Mutating a Helical Minibinder Against a DUF4259 Protein

An acidic protein surface poses a chemical problem for any binder. Its carboxylates are well hydrated, and covering them costs energy unless charges or hydrogen bonds replace the displaced water. The site considered here, on a DUF4259 domain-containing protein from Bacillota, mixed many such groups with exposed aromatic and aliphatic side chains. All structures and outcomes below are unverified predictions from a structural model, not measurements.

Target sequence: MGAWGIKALERDEGLDVLDILKNEYVPEHPVMDLGEMIELMKEEVMLGADFSQIDFLFDNTAMALAELYFQWKDNGKLDYDYEEAIWDKVTGFTASKEALAFLLRQLTDIKNEVPDEDGIREIVDLWKNEDSGEIAPVWSEHLDWLIKRLISEQEA

Starting binder sequence: GVLERPKFVKKELKFLLEFMDKRTKIMERLAKSNPKRRERYERMIERYAAREERMRALLEELREEIRELEERQ

Here is the predicted structure of the unmutated complex.
Amino acid sequence: MGAWGIKALERDEGLDVLDILKNEYVPEHPVMDLGEMIELMKEEVMLGADFSQIDFLFDNTAMALAELYFQWKDNGKLDYDYEEAIWDKVTGFTASKEALAFLLRQLTDIKNEVPDEDGIREIVDLWKNEDSGEIAPVWSEHLDWLIKRLISEQEA
Amino acid sequence: GVLERPKFVKKELKFLLEFMDKRTKIMERLAKSNPKRRERYERMIERYAAREERMRALLEELREEIRELEERQ
């Protein structure tokens, strides 16, 4: 059950991202490309067409893609592994500056709580304590880490 | 306190149930308008239904837990 994890990939919605990649992308792309994956997620309605389309799912997908990329960068492999040998076939993972900028923009919008039509950012609101209004620190620190990593990677 | 975590989880479950209902309606519409991807959208609908069933069961268990904790407070 992934709905309670701090990481976007630990939620059911993150597992859906992995399922789409496993079935629709990885078999024909042993070198993964972040830009191609972003476009696939837009086609699958897992990401919005642009940043003005704000939705919990789109934000979780953006975080999930960042998590996936940095797992590769840190470990040289993808290890979602108790089920699937397909991730062992991934031999590379590339990202253009444009793809990194897309994720950085969306995650920065999450951090800044850029509001939807109802005046909220649903993924942030989900992690707020109802009484204090405080965002759960373990989650916000994870978001900050992803943003920091994206900035560093884009500057490399 | 002892009620903070269960109440946080309850909020999350309620949000996710509403989210999956909305998403199911979107997938149903897409299945009708995009026949080449209909089977994929129908599988997503089935997954959402299964998740909703599990989350409703968890929500019911959690409501009982909160009631019991409140009686002890």

The 73-residue binder met the target with two helices. On the first, F8, F15, L16 and F19 covered a hydrophobic patch that included target F56, L57, L126 and W127. On the second, R40, R47, R51 and R54 paired with target acids. Each mutant was built on the best design so far and compared with it. Residues belong to the binder unless assigned to the target.

1. With R51Q present, the binder's predicted hold on the target loosened greatly. R51, on the second helix, had formed salt bridges with target D12 and D16, whereas the mutant had no reliable docked position. Glutamine offers neither a positive charge nor a broad packing surface, so it probably gave nothing in exchange for those bridges.

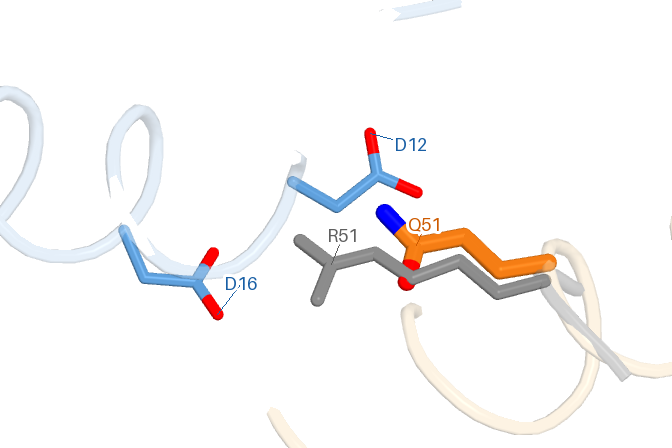
R51Q overlaid on the earlier pose near target D12 and D16, with the old side chain gray, the new one orange and target residues blue. Dashes in these pictures mark polar contacts in a single prediction; the text counts only contacts that most of the models share.

2. The model suggested that E12N/R51Y left affinity about where it was. E12, on the first helix, had paired with target R11 and touched target L126, while N12 made no lasting contact. Y51 gave up the arginine's salt bridges and lay against target W4 in a different pose. This aromatic packing may have offset the lost ion pairs. The starting design was retained.

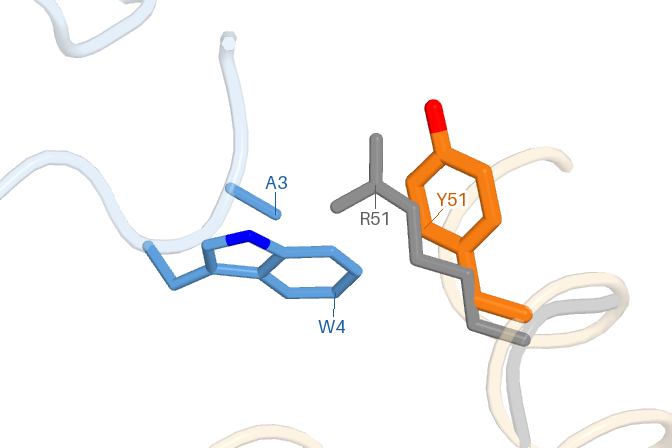
R51Y near target A3 and W4, with the old binder superimposed on the new pose.

3. The K11L mutant, modelled with the target, appeared to be a far weaker binder. K11, on the first helix, had lain along target L126 and E130 and donated hydrogen bonds to the backbone of target D125 and K128. Leucine cannot donate such bonds, which may explain why no dependable complex emerged.

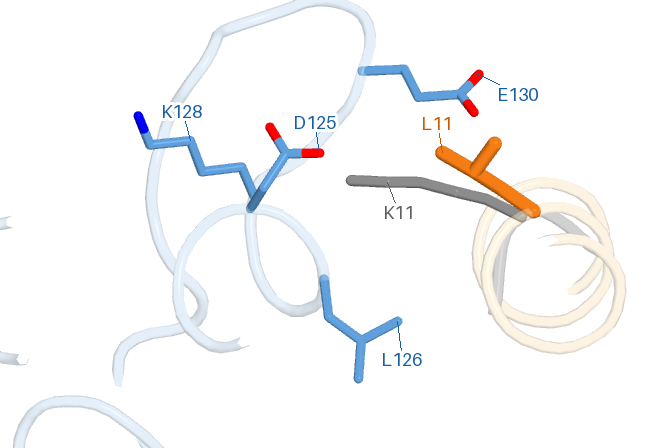
K11L overlaid on the earlier pose beside target D125, L126, K128 and E130.

4. The predicted effect of F19Y on binding was favorable. F19, on the first helix, had rested against target E13, F56 and L57. Tyrosine kept the latter two contacts and hydrogen-bonded to target D55, which also gained a salt bridge from K22. The hydroxyl seemed well suited to this border between a hydrophobic patch and an acid. F19Y was carried forward as the best design so far.

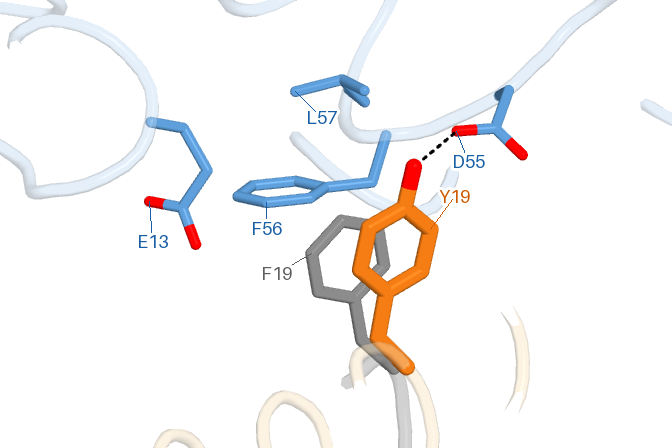
F19Y among target E13, D55, F56 and L57.

5. With E12R/L58A in place, the modelled grip on the target weakened. In the current complex E12 touched target W4 and L126. R12 kept both contacts and bonded to the backbone of target A3, but brought its positive charge near target R11. Y19 also lost its bond to target D55, turning to target D16. Repulsion was a plausible cause, although L58A, which lay off the interface on the second helix, could have affected the binder's own packing.

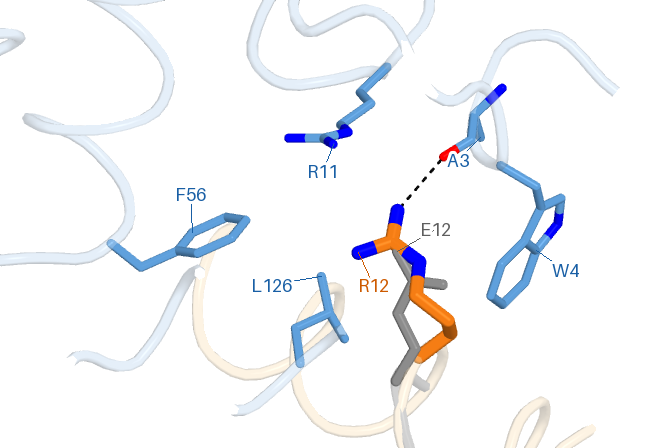
E12R near target A3, W4, R11 and L126.

6. According to the model, E12D/M44R left affinity far lower than before. E12 had packed against target W4 and L126, and M44, on the second helix, had only grazed target D16. An arginine might have been expected to suit that acid, but the mutant found no convincing pose, and the two mutations could not be judged separately here.

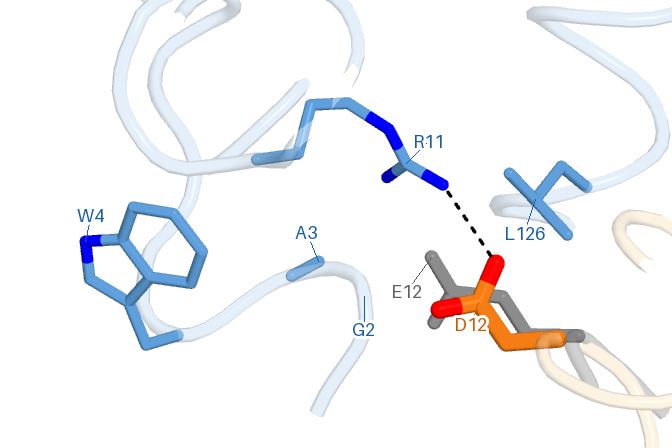
E12D near target A3, W4, R11 and L126.

7. The single mutant E12D also emerged from modelling as a far weaker binder, again without a settled pose. This mutation alone was therefore enough to account for the preceding loss. Aspartate keeps glutamate's charge but is one methylene shorter. It probably offered less surface to target W4 and L126 while holding a charge closer to the helix, where it would be harder to keep hydrated.

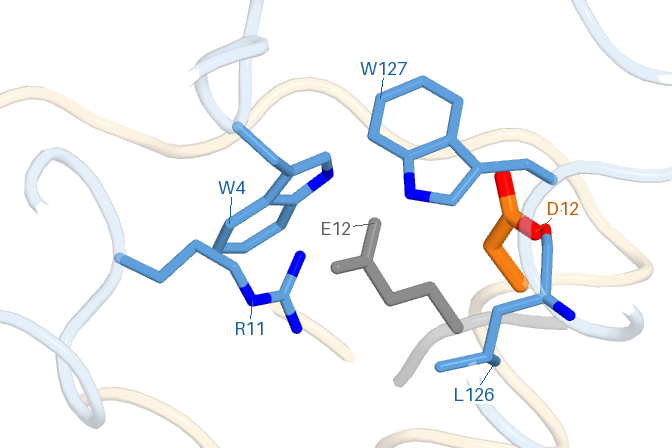
E12D overlaid on the earlier pose beside target W4, R11, L126 and W127.

8. The computed effect of R5F/Y19I on binding was severely detrimental. R5, early in the first helix, had merely brushed target M1, while Y19 had bonded to target D55 and covered target F56 and L57. No trustworthy complex remained. Isoleucine has neither ring nor hydroxyl and branches close to the backbone, making it a likely cause, though R5F may have contributed.

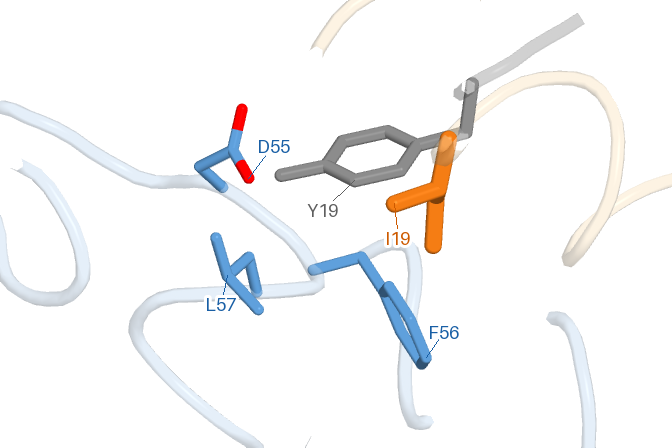
Y19I overlaid on the earlier pose beside target D55, F56 and L57.

9. Once R5G/L16M was introduced, the predicted hold slackened sharply. G5 lost the faint contact with target M1. On the same helix, L16 had packed against target F56, but M16 only skimmed target R11 and E13. Flexible methionine may have settled poorly, or glycine may have frayed the start of the helix.

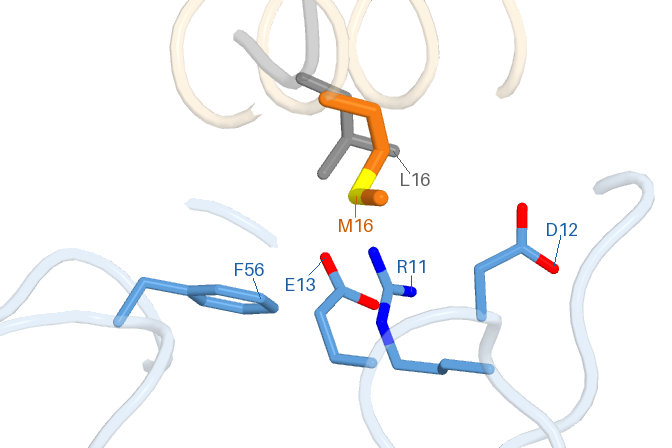
L16M near target R11, D12, E13 and F56.

10. The model indicated that F8V left affinity much lower. The ring of F8 had covered target L126 and W127, whereas valine made no persistent contact. Farther along the first helix, Y19 lost its contacts with target D55, although Y48 gained a hydrogen bond to target D16. The mutation thus seemed to disturb the interface well beyond its own position.

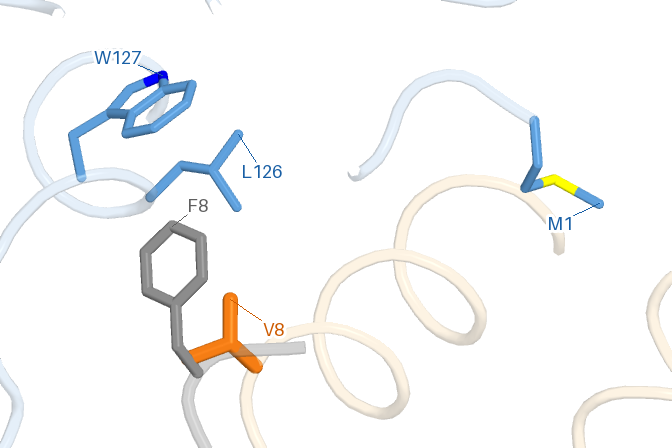
F8V near target M1, L126 and W127.

11. The R5M/Y19V mutant, modelled against the target, seemed a much weaker binder and had no well-defined pose. Like isoleucine, valine is β-branched and could not replace the hydrogen bond from Y19 to target D55. That was a reasonable explanation, but because R5 had changed in both mutants, position 19 could not be assigned the whole loss.

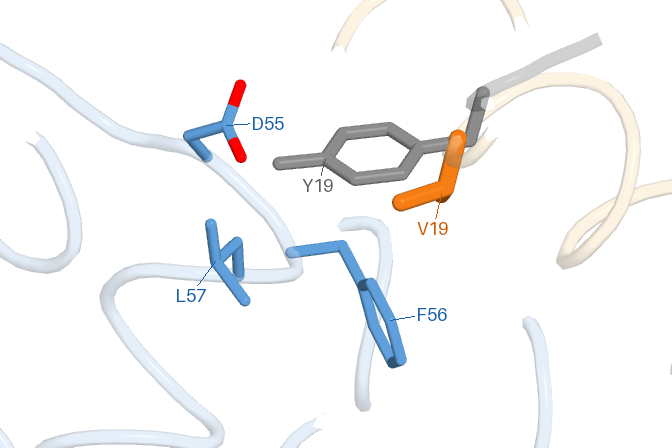
Y19V overlaid on the earlier pose beside target D55, F56 and L57.

12. The expected effect of F8N/L13I on binding was roughly neutral. N8 gave up the packing on target L126 and W127 and only brushed target N129 and E130. Both I13 and E12 lost touch with target W4. The contacts did not explain why this was tolerated when F8V was not, but a ring at position 8 was evidently dispensable in this combination. Neither mutation was kept.

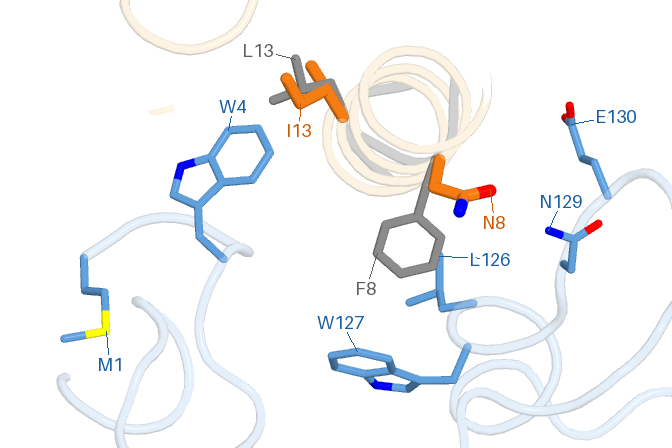
F8N/L13I near target W4, L126, W127, N129 and E130.

13. With K11Q/R23V present, the computed hold on the target fell steeply, and docking became uncertain. Both original side chains had reached from the first helix to the target's backbone, K11 at target D125 and K128, and R23 at target V45. R23 had also lain against target L57. Glutamine is uncharged and valine cannot donate a side-chain hydrogen bond, so either mutation could have removed an anchor.

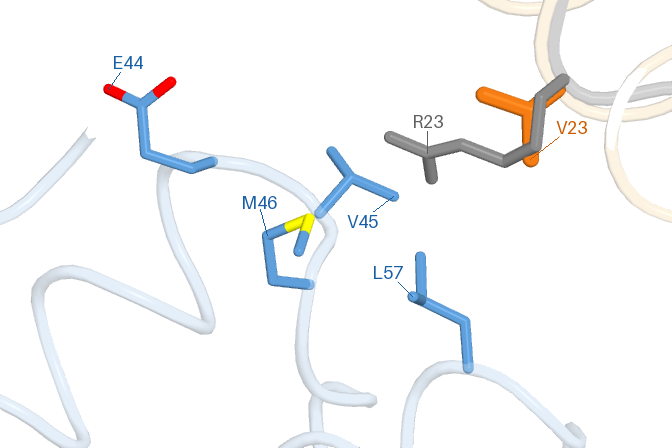
R23V overlaid on the earlier pose beside target E44, V45, M46 and L57.

14. The model suggested that L16Y/Y19S left affinity far higher than before. L16 had touched target F56, whereas Y16 packed against target E13, D16 and L57 and hydrogen-bonded to target D16. S19 preserved the bond to target D55 and the contact with target L57. The pose shifted, and K11 traded its contacts with target K128 and E130 for a salt bridge to target D125. Serine may have made room for the new ring one helical turn away, so that two hydroxyls could each serve an acid, but neither mutation was tested alone. The pair was carried forward as the best design so far.

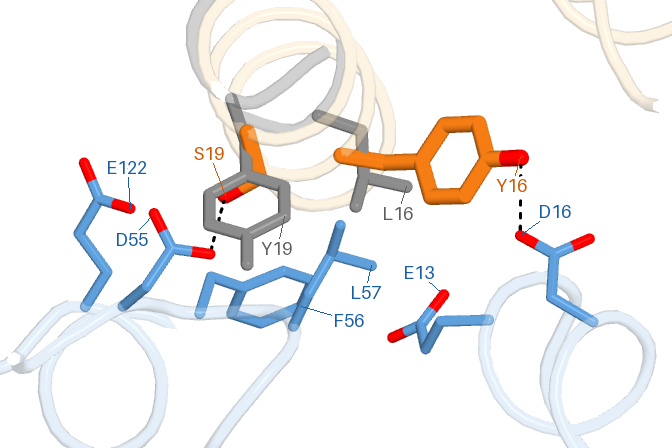
L16Y/Y19S near target E13, D16, D55, F56 and L57, with the old binder superimposed on the new pose.

15. The N34D/R51W mutant, modelled in complex, seemed little different as a binder. Position 34, in the connecting loop, stayed clear of the target. R51 had bridged target D16 and D19, while W51 made no stable contact. New contacts from R23 to target V45 and M46, and a salt bridge from R40 to target E44, may have compensated. The mutations were not adopted.

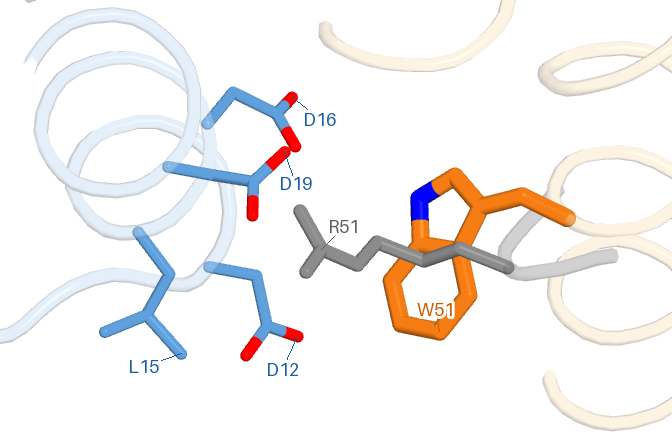
R51W near target D12, L15, D16 and D19.

16. The predicted effect of P35G on binding was strongly detrimental, and no credible pose was found. P35 lay in the loop and had no regular contact with the target, so contacts could not explain the result. Replacing rigid proline with flexible glycine may have loosened the turn that aligned the two helices.

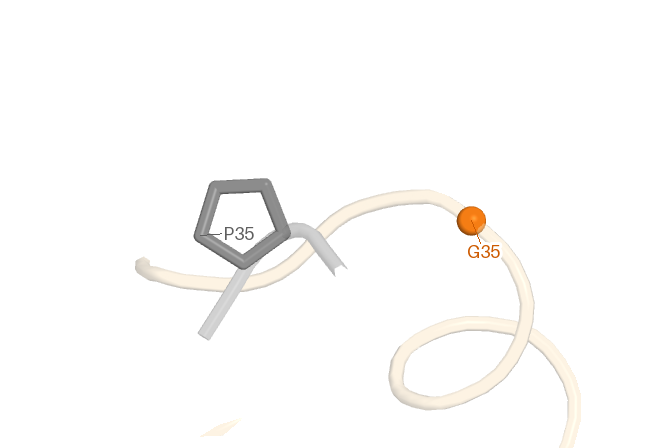
P35G overlaid on the earlier pose, with no target residue close enough to be drawn.

17. When E12D/R51F was present, the modelled hold weakened drastically and the complex became ill-defined. E12 now paired with target R11 and packed against target E13 and L126, while R51 bridged target D16 and D19. Since E12D had been damaging alone, and other aromatic residues at position 51 had been tolerated in double mutants, aspartate was the likelier cause.

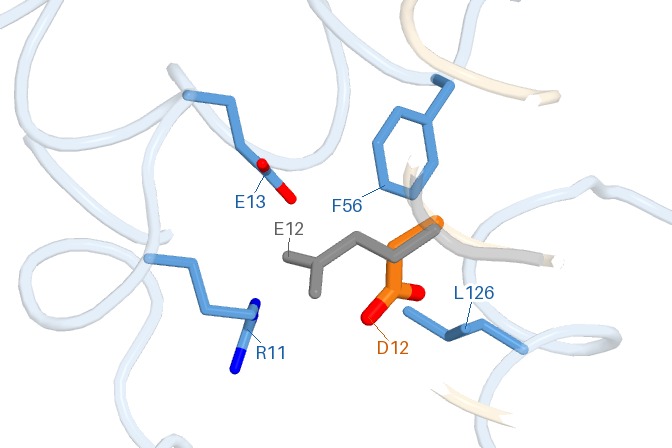
E12D overlaid on the earlier pose beside target R11, E13, F56 and L126.

18. The model indicated that F15Y left affinity essentially unchanged. F15, on the first helix, had nestled among target F56, E122, D125 and L126. Tyrosine still packed against the first two and hydrogen-bonded to target D125, but lost the contact with target L126. The polar gain perhaps balanced the hydrophobic loss, and F15 was retained.

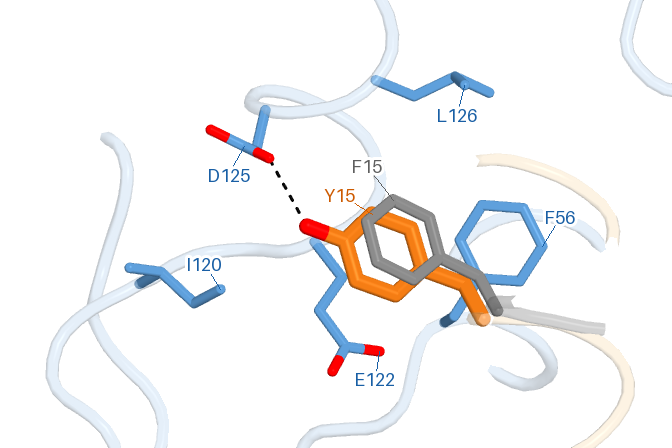
F15Y among target F56, E122, D125 and L126.

19. The F15N mutant appeared in the model to be a far weaker binder, with no secure pose. Small, polar asparagine could hardly span the surface from target F56 to target E122 that both phenylalanine and tyrosine had covered. The ring was therefore probably the important feature at this position.

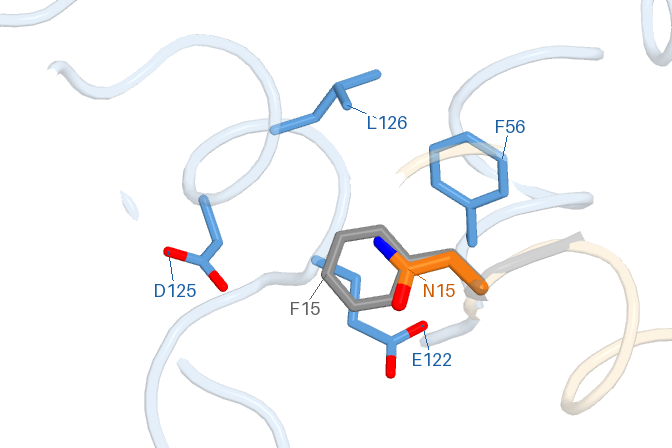
F15N overlaid on the earlier pose beside target F56, E122, D125 and L126.

The best design overall was mutant 14, which differed from the start by L16Y/F19S. Its interface was modelled with confidence, and it was predicted to bind far better than the starting design.

Final binder sequence: GVLERPKFVKKELKFYLESMDKRTKIMERLAKSNPKRRERYERMIERYAAREERMRALLEELREEIRELEERQ

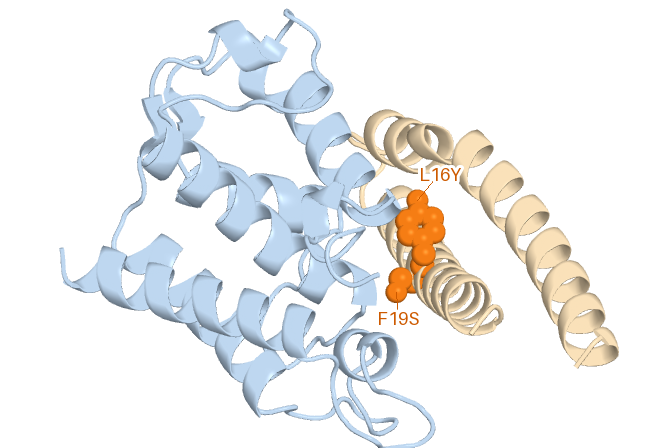
The whole final complex, with the target pale blue, the binder pale orange and the side chains that differ from the start as orange spheres.

For this target, the predictions favored a first helix that combined hydrophobic packing with hydrogen bonds to the surrounding acids. Position 15 called for an aromatic ring against target F56. Tyrosine at 16 and serine at 19 worked as a pair, touching target L57 while bonding to target D16 and D55, respectively. Lysine at 11 suited target D125, and glutamate at 12 reached target R11 and L126. K22 and R23 paired with target D55 and E44, and arginines on the second helix met further acids, although their separate contributions were not established. F8 and R51 were safest retained, yet each could be replaced in certain double mutants.

The predictions disfavored aspartate at 12, leucine at 11, valine at 8, asparagine at 15, glutamine at 51 and glycine in place of the loop's P35. Arginine at 12, methionine at 16, β-branched residues at 19 and valine at 23 also looked unpromising, with less certainty because each came with a second mutation.